How can an antibody fit a site that mixes positive charges, hydrophobic side chains and exposed backbone? The target, a bacterial transposase, presents all three across its strands and loops, and any polar group buried there needs a partner to replace the water it loses.

Target: MDIELVRYLLPEGVLDYFEIVSHQSSEGKVHFYLEEKNVLPKEHQTELAHSKGFLPEITVEDFPLRGKSVLLHIKRRRWTLMDTGKIIKRDWGLIAKGTRITSEFASFLKGIA

Starting antibody variable domains: VH: QVQLQESGPGLVKPSETLSLTCTVSGFSISDANWHWVRQAPGKGLEWLGVIETDGDTVYNTPFTSRLTISVDTSKNQFSLKLSSVTAADTAVYYCARFYRPVLDHWGQGTLVTVSS VL: EIVLTQSPDFQSVTPKEKVTITCRASQSVEDILHWYQQKPDQSPKLLIKHATTLLSGIPSRFSGSGSGTDFTLTINSLEAEDAATYYCQQDYEDPITFGQGTKLEIK

Predicted complex (target, then binder):
């Protein structure tokens, strides 16, 4: 799969934070499966942390591609801070203010969490 | 000394809601994650779920539709409600603290029997 | 979900002998695996955290080793009070899971 071309087909900035782990086409639909990269949120990057897997998958329907519905299946990541045991997540509201992620998509990621 | 104590009815009728409270002393409930684990008679340990410092909950898959974990910070307590119980829910129920990323303190456990 | 499989399920042991209990994870949990002891009618007691770190107050005859998928709890010179059920547990990812348990009895 050509990531450079797919980047233009997905919400702006999403591949800066997520990677495509699989895709499929069926019954007039194109499915993209996205996982959040294991890169700590900026405010925690000096702390020792370990990925704690993912929040429940959410599904977003995007604009049709060549007459097919586009479905994004998104897994957002959690981390354990190893000094306290506290569970942290990326603050998508903060991300929207300074990056290519649109405020609309960031609100979706935040509102489901 | 951190201490955890489970409390609640020891007998619950089928189809009703099992309700337990864990009272925490010696530690602020706001500073750790709080788990419920159960053990059917003669069986192994089964994780039910957790309430995290920010109030988020994670439930084990079989329980997602029946389980609610909540916290009352003013009483330094957290609670479990398990709806629509059957005999399969008969178990000893433990509360536990997750802190400095381990389950380091456990309550004594309380037996809940589901019977008509 | 990560399945933890312990071996053996049950072992009858003579005092002062060495006991080895294994735990195999269905996928890597790195070193994020813990060992508990549970005596009859008691809550589980944490013995070893993060595969190898012995908790304060736990006798030095207990030790843990391993990483990834294969882990071992060792009791060097078993004592009578060590008769209990032992569980491994991972919290590498949710849901956290326990092994099925290994029951040790004294001959």
């Amino acid at each position: 799969m050509d990531i450079e071309l797919v980047r233009y087909l997905l919400p702006e900035g999403v591949l800066d934070y997520f990677e495509i782990v699989s895709h499929q086409s069926s019954e007039g639909k194109v499915h993209f499966y996205l996982e959040e990269k294991n890169v700590l949120p900026k405010e925690h990057q000096t702390e020792l942390a370990h990925s704690k897997g993912f929040l429940p998958e959410i599904t977003v329907e995007d604009f049709p591609l060549r007459g097919k519905s586009v479905l994004l299946h998104i897994k957002r990541r959690r981390w354990t801070l190893m000094d306290t045991g506290k569970i942290i997540k990326r603050d998508w509201g903060l991300i929207a203010k300074g990056t290519r992620i649109t405020s609309e998509f960031a609100s979706f990621l935040k509102g489901i969490a | 000394q951190v201490q955890l104590q489970e409390s609640g009815p020891g007998l619950v009728k089928p189809s009703e809601t099992l309700s337990l409270t864990c009272t925490v002393s010696g530690f602020s409930i706001s500073d750790a994650n709080w788990h419920w684990v159960r053990q059917a008679p003669g069986k192994g340990l089964e994780w039910l779920g957790v309430i995290e410092t920010d109030g988020d909950t994670v439930y084990n898959t079989p329980f997602t539709s029946r389980l609610t974990i909540s916290v009352d910070t003013s009483k330094n307590q957290f609670s479990l409600k398990l709806s629509s119980v059957t005999a399969a829910d008969t178990a000893v129920y433990y509360c536990a603290r997750f802190y400095r990323p381990v389950l380091d303190h456990w309550g004594q456990g309380t037996l809940v029997t589901v019977s008509s | 979900e990560i399945v933890l499989t312990q071996s053996p399920d049950f072992q009858s042991v003579t005092p002062k002998e060495k006991v080895t209990i294994t735990c195999r994870a269905s996928q890597s949990v790195e070193d994020i695996l813990h060992w508990y002891q549970q005596k009859p009618d008691q809550s589980p007691k944490l013995l070893i955290k993060h595969a190898t770190t012995l908790l304060s107050g736990i006798p030095s005859r207990f030790s843990g080793s391993g990483s990834g998928t294969d882990f071992t709890l060792t009791i060097n010179s078993l004592e009578a009070e060590d008769a209990a059920t032992y569980y491994c547990q991972q919290d590498y990812e949710d849901p956290i899971t326990f092994g099925q348990g290994t029951k040790l009895e004294i001959k």

All structures and binding effects described here are computed, and none is measured in a laboratory. Numbering is sequential along each chain. Antibody residues are marked heavy or light, and unmarked residues belong to the target. Each mutant is made from, and compared with, the best design so far, called the baseline.

What happens with tyrosine in place of heavy Asp54 and threonine in place of heavy Asp56? Both aspartates form salt bridges with the target's Lys89. The mutant ranks lower and cannot be placed reliably on the target. Removing negative charge beside that lysine is the likely cost.

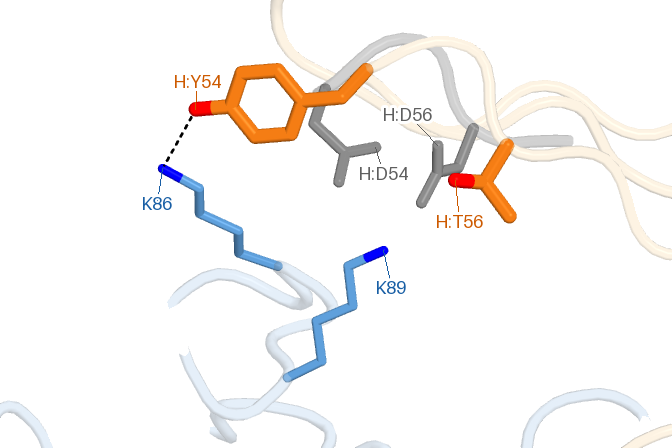
Tyrosine in place of heavy Asp54 and threonine in place of heavy Asp56, with old side chains gray, new ones orange, and target Lys86 and Lys89 blue. Each close-up shows one of several predicted models, with close polar atoms joined by dashes; the text goes by what most predictions agree on, which may be fewer bonds.

What about glycine in place of heavy Thr53, phenylalanine in place of light Tyr92 and threonine in place of light Ile96? The tyrosine rests against His50, while heavy Thr53 grazes Lys86 and light Ile96 grazes Lys52. The result is a predicted loss, with no dependable pose. These modest contacts do not explain it.

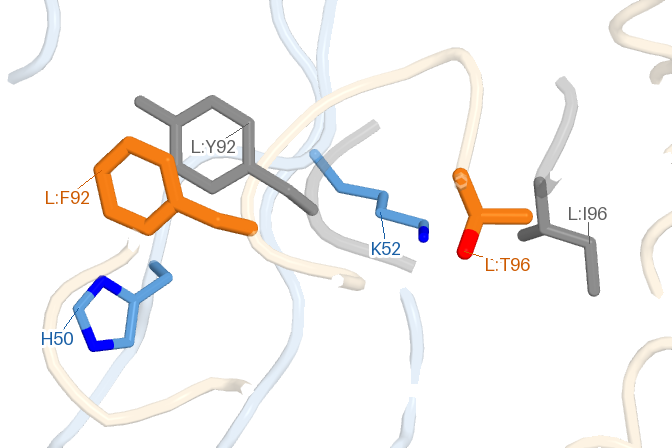
Phenylalanine in place of light Tyr92 and threonine in place of light Ile96, with target His50 and Lys52.

How does the design fare with lysine in place of heavy Arg100 and threonine in place of light Tyr92? The arginine's backbone hydrogen-bonds to that of Thr84, and the tyrosine lies against His50. This mutant ranks higher and becomes the baseline. Both contacts survive, and light His50 now meets the target's Met82. That added packing may help, though neither mutation can be credited alone.

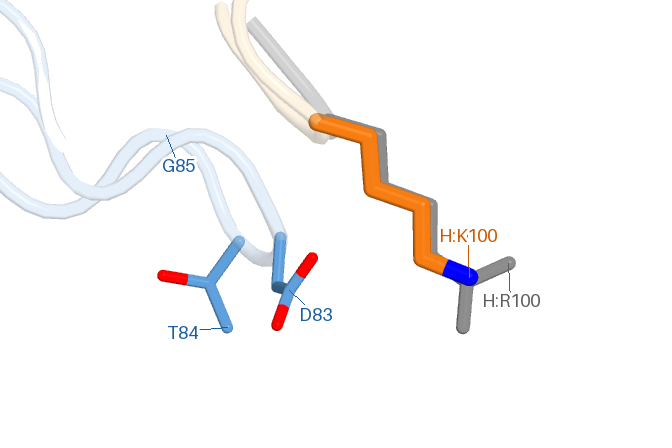
Lysine in place of heavy Arg100, with target Asp83, Thr84 and Gly85.

What follows from aspartate in place of heavy Glu52, tyrosine in place of light Thr92 and lysine in place of light Glu93? In the baseline, heavy Glu52 pairs with Arg78 and leans on Ile87, light Thr92 touches His50, and light Glu93 skims Lys52 and Gly53. The predicted gain is large, and all three mutations enter the baseline.

Heavy Asp52 keeps Ile87 and pairs with Lys89, light Tyr92 packs against His50 and hydrogen-bonds to it through its own backbone, and light Lys93 only brushes Lys52. Heavy Asp56 gains packing with Leu55 and Lys89, as does heavy Val58 with Arg78. Meanwhile, light Glu30 loses its bond to His50, light His50 leaves Met82, and light Asp94 loses its salt bridge to Lys52. The shorter acid may let its loop settle closer around Lys89, but its share is not isolated.

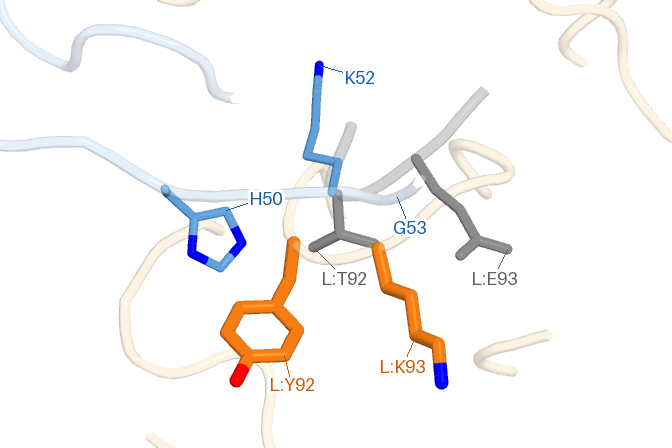
Tyrosine in place of light Thr92 and lysine in place of light Glu93, with target His50, Lys52 and Gly53.

What about phenylalanine in place of heavy Asp52, with serine in place of both heavy Asp56 and heavy Thr57? The aspartates pair with Lys89 and touch Ile87 and Leu55 respectively, while the threonine grazes Pro56. The mutant ranks far lower, and its pose is uncertain. Neutral side chains probably leave Lys89 poorly compensated.

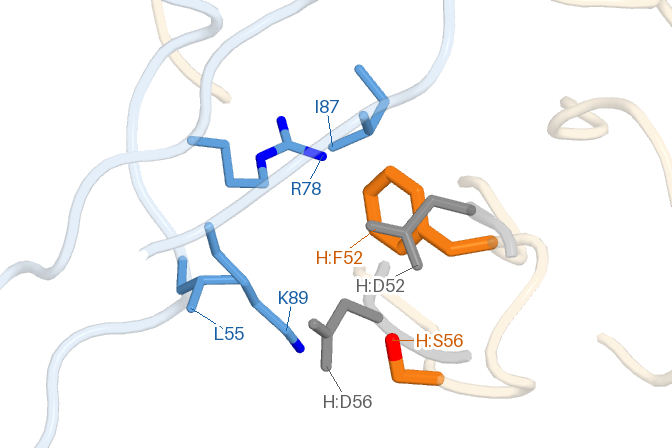
Phenylalanine in place of heavy Asp52 and serine in place of heavy Asp56, with target Leu55, Arg78, Ile87 and Lys89.

What comes of alanine in place of heavy Asp56 and arginine in place of light Tyr92? The aspartate meets Leu55 and Lys89, and the tyrosine engages His50. A large predicted loss follows. Alanine scarcely reaches its neighbours, while arginine keeps the His50 packing and bonds to the Ser51 backbone. Light Asp91 loses its salt bridge to Lys52. New contacts, including heavy Asp52 pairing with Arg78, apparently fail to offset the lost ones.

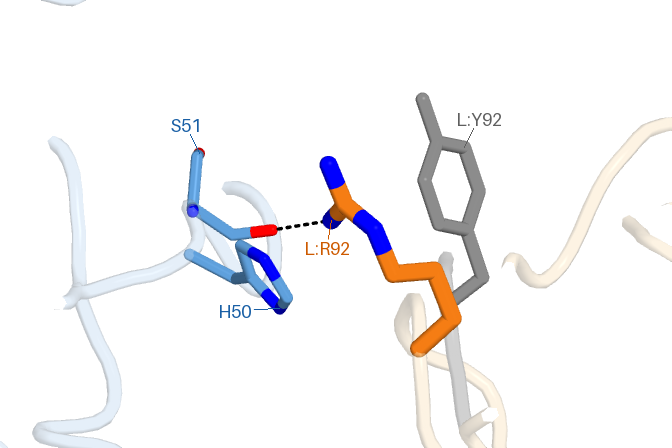
Arginine in place of light Tyr92, with target His50 and Ser51.

How does the site respond to threonine in place of heavy Phe98 and tyrosine in place of heavy Pro101? Both old rings lie against Gly85, with phenylalanine also on Thr80 and proline on Met82. The design ranks far lower. Threonine finds no lasting contact, although tyrosine reaches His50, Thr80 and Gly85 and bonds to the Leu81 backbone. Hydrogen bonds from heavy Asn33 to Gly85 and heavy Lys100 to Thr84 disappear, suggesting that the relocated bulk unsettles the fit around this target loop.

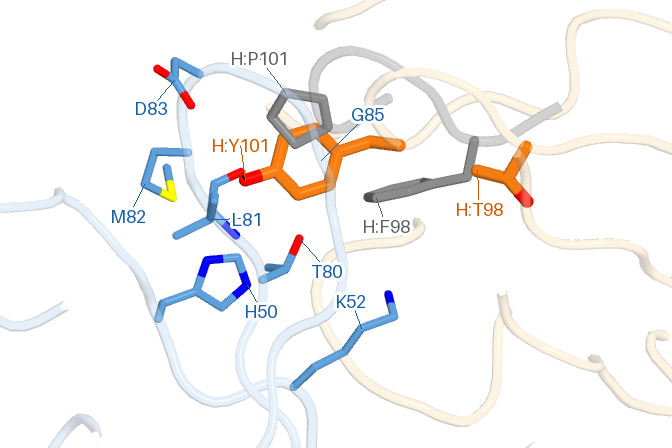
Threonine in place of heavy Phe98 and tyrosine in place of heavy Pro101, with target residues including Thr80, Leu81, Met82 and Gly85.

What happens with glutamate in place of heavy Asp52, glycine in place of heavy Lys100 and asparagine in place of light Asp91? The aspartates pair with Lys89 and Lys52 respectively, and heavy Lys100 bonds to Thr84 backbone to backbone. The predicted loss is large, leaving no trustworthy pose. A longer acid, a looser loop and a missing partner for Lys52 could each contribute.

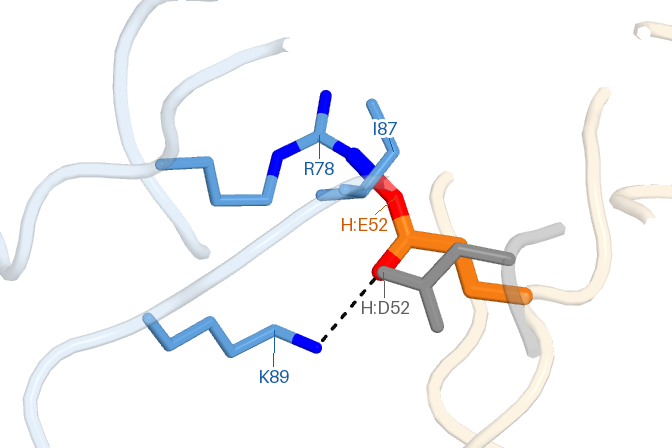
Glutamate in place of heavy Asp52, with target Arg78, Ile87 and Lys89.

What about methionine in place of heavy Asn33, isoleucine in place of heavy Lys100 and leucine in place of light Asp94? The originals bond to the backbone of Gly85, Thr84 and Lys52 respectively, and the aspartate also pairs with Arg78. This mutant ranks far lower, with its placement unresolved. A likely reason is that these hydrophobic side chains cannot supply the polar interactions of asparagine and aspartate.

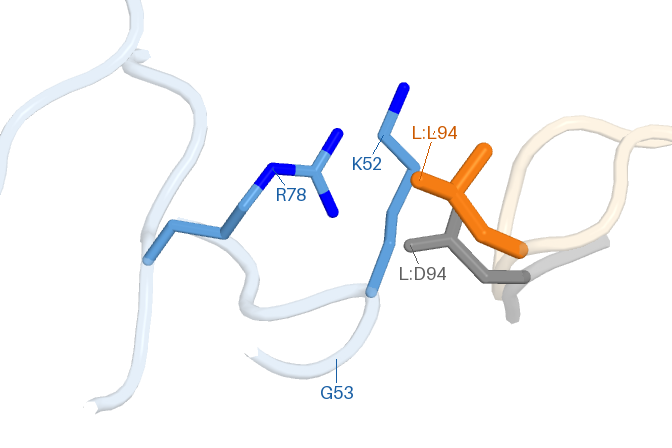
Leucine in place of light Asp94, overlaid on the baseline pose, with target Lys52, Gly53 and Arg78.

What is the effect of glutamine in place of heavy Asp52 and lysine in place of heavy Phe98? The aspartate meets Ile87 and Lys89, and the phenylalanine covers Thr80 and Gly85. There is a large predicted loss and no clear pose. Removing an acid while adding a base probably suits this positively charged site poorly.

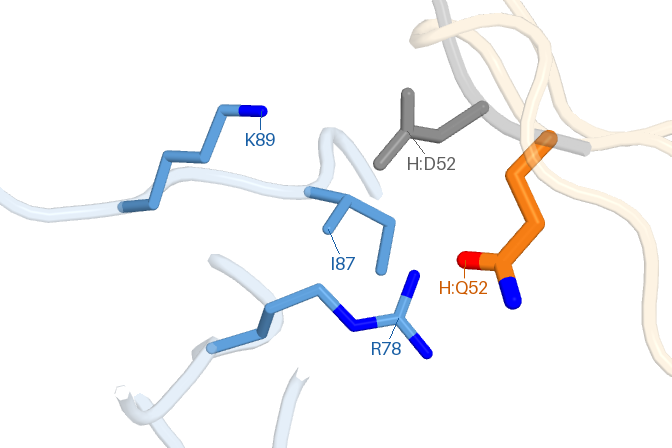
Glutamine in place of heavy Asp52, with target Arg78, Ile87 and Lys89.

How does a mutant fare with isoleucine in place of heavy Asn33, tyrosine in place of heavy Val58 and glutamine in place of heavy Phe98? Asparagine bonds to Gly85, valine rests on Arg78, and phenylalanine covers Thr80 and Gly85. The mutant ranks far lower and yields no reliable arrangement. Lost bonding and packing around Gly85, or crowding near Arg78, may be responsible.

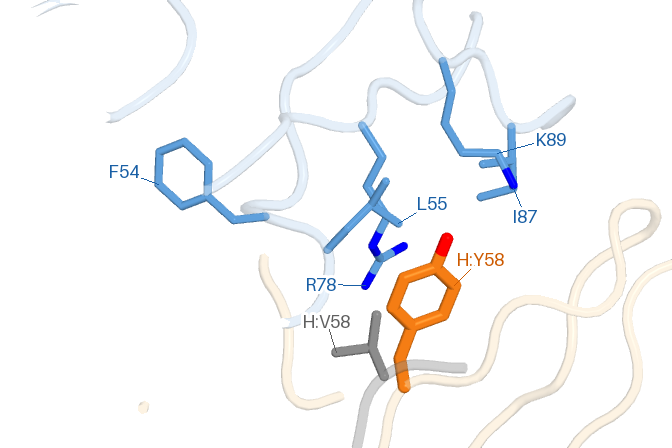
Tyrosine in place of heavy Val58, with target Phe54, Leu55, Arg78, Ile87 and Lys89.

What follows from tyrosine in place of heavy Lys100, serine in place of heavy Pro101 and glutamate in place of light Lys93? Heavy Lys100 bonds to Thr84, the proline sits against Met82 and Gly85, and light Lys93 brushes Lys52. A large predicted loss results, with the pose in doubt. Serine lacks proline's rigidity and nonpolar surface, which may be part of the cause.

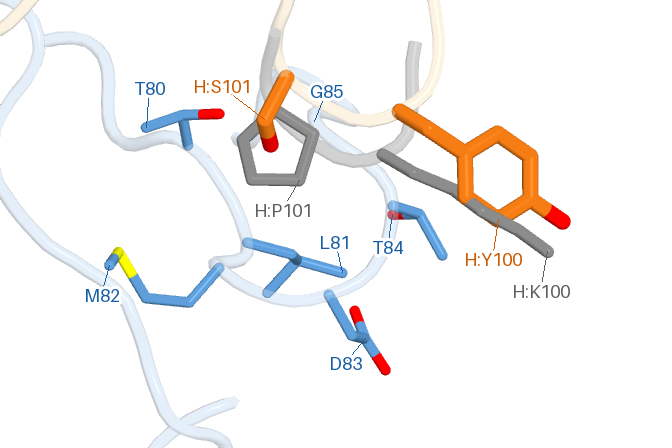
Tyrosine in place of heavy Lys100 and serine in place of heavy Pro101, with target Thr80 through Gly85.

What about aspartate in place of heavy Asn33, valine in place of heavy Thr57 and threonine in place of light Asp91? The originals, in order, bond to Gly85, graze Pro56 and pair with Lys52. The design ranks far lower, and its pose shifts. Heavy Asp33 has no stable partner, heavy Val57 skims Leu55 and Pro56, and light Thr91 bonds to Lys52 through its own backbone. Heavy Asp56 gains a salt bridge to Arg76, but losing asparagine's hydrogen-bond donor and the charge beside Lys52 plausibly costs more.

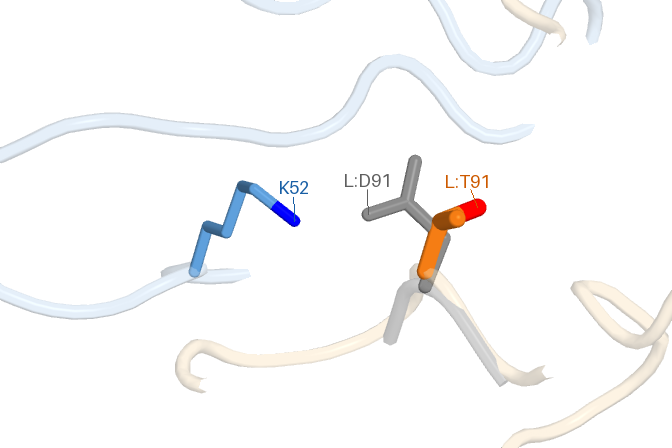
Threonine in place of light Asp91, with target Lys52 and the baseline overlaid on the mutant's pose.

What comes of glycine in place of heavy Lys100 and alanine in place of heavy Pro101? The lysine's backbone bonds to Thr84, and the proline touches Met82 and Gly85. The predicted loss is large. Glycine keeps the bond and alanine keeps Met82, but the packing on Gly85 goes, and light Asp91 trades packing on Lys52 for a backbone hydrogen bond. Such small changes hardly explain the drop, so added loop flexibility may matter.

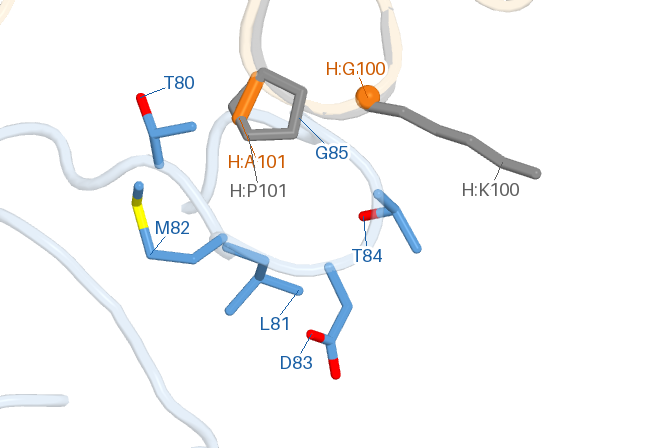
Glycine in place of heavy Lys100 and alanine in place of heavy Pro101, with target Thr80 through Gly85.

What happens with threonine in place of both heavy Asp52 and light Tyr92, and tyrosine in place of light Lys93? The old residues, in order, meet Ile87 and Lys89, engage His50, and brush Lys52. The mutant ranks far lower, without a settled pose. Light Thr92 appears in an earlier baseline, so the missing acid is a plausible cause, though the other mutations are not cleared.

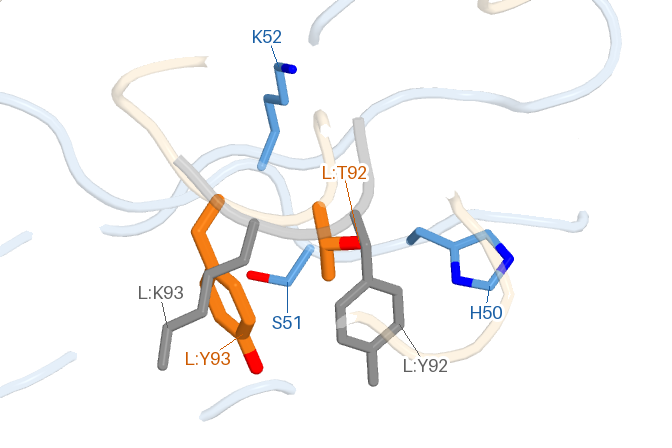
Threonine in place of light Tyr92 and tyrosine in place of light Lys93, with target His50, Ser51 and Lys52.

How does the design fare with glutamine in place of light Tyr92 and tyrosine in place of light Asp94? Light Tyr92 engages His50, while the aspartate bonds to the Lys52 backbone and pairs with Arg78. The outcome is a large predicted loss. Glutamine makes only glancing contact, and the new tyrosine lies against Lys52 and Arg78 without those polar links. Heavy Asp56 and heavy Val58 also lose packing, suggesting that the disturbance spreads across the interface.

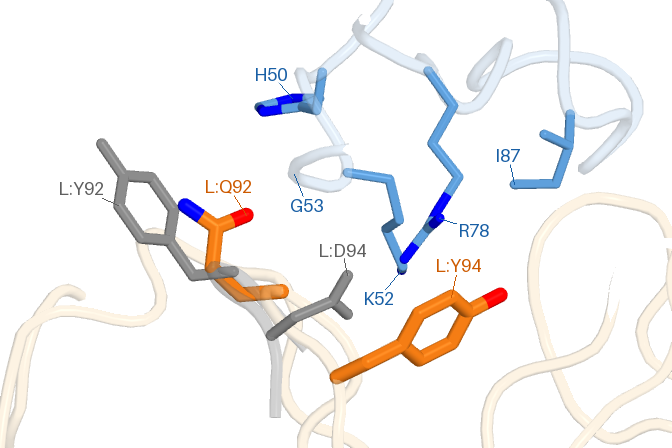
Glutamine in place of light Tyr92 and tyrosine in place of light Asp94, with target residues including His50, Lys52 and Arg78.

Which design ranks highest overall? It is the fourth mutant, which ranks far higher than the start and has a confidently predicted interface. It carries aspartate in place of heavy Glu52, lysine in place of heavy Arg100 and lysine in place of light Glu93, with light Tyr92 restored.

Final design: VH: QVQLQESGPGLVKPSETLSLTCTVSGFSISDANWHWVRQAPGKGLEWLGVIDTDGDTVYNTPFTSRLTISVDTSKNQFSLKLSSVTAADTAVYYCARFYKPVLDHWGQGTLVTVSS VL: EIVLTQSPDFQSVTPKEKVTITCRASQSVEDILHWYQQKPDQSPKLLIKHATTLLSGIPSRFSGSGSGTDFTLTINSLEAEDAATYYCQQDYKDPITFGQGTKLEIK

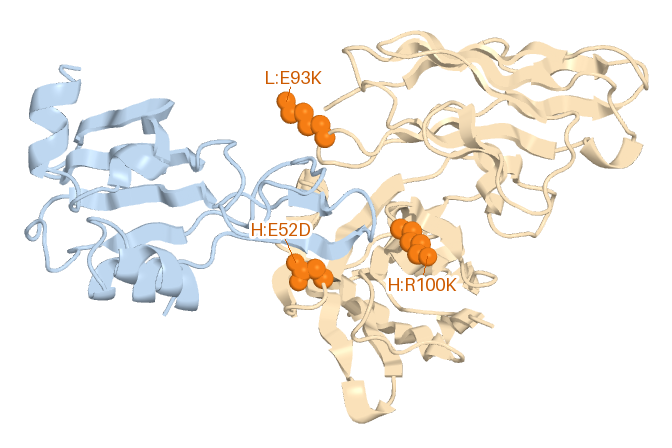
The whole final complex, with the target pale blue, the antibody pale orange and side chains that differ from the start as orange spheres.

What does this target want from a binder? The predictions favor acids facing its positive charges: heavy Asp52, heavy Asp54 and heavy Asp56 around Lys89, light Asp91 at Lys52, and light Asp94 at Arg78. Along Thr80 to Gly85, they favor a hydrogen-bond donor at heavy Asn33, an aromatic ring at heavy Phe98, and a rigid heavy Pro101 beside the backbone bond of heavy Lys100. Light Ile32 and light Tyr92 supply packing against His50, and compact heavy Val58 does so against Arg78.

Because the mutations come in groups, each preference is an inference. Together, the predictions argue against neutralizing the contacting acids, replacing polar partners with hydrophobic side chains, and loosening or redistributing bulk in the loop that meets Thr84 and Gly85.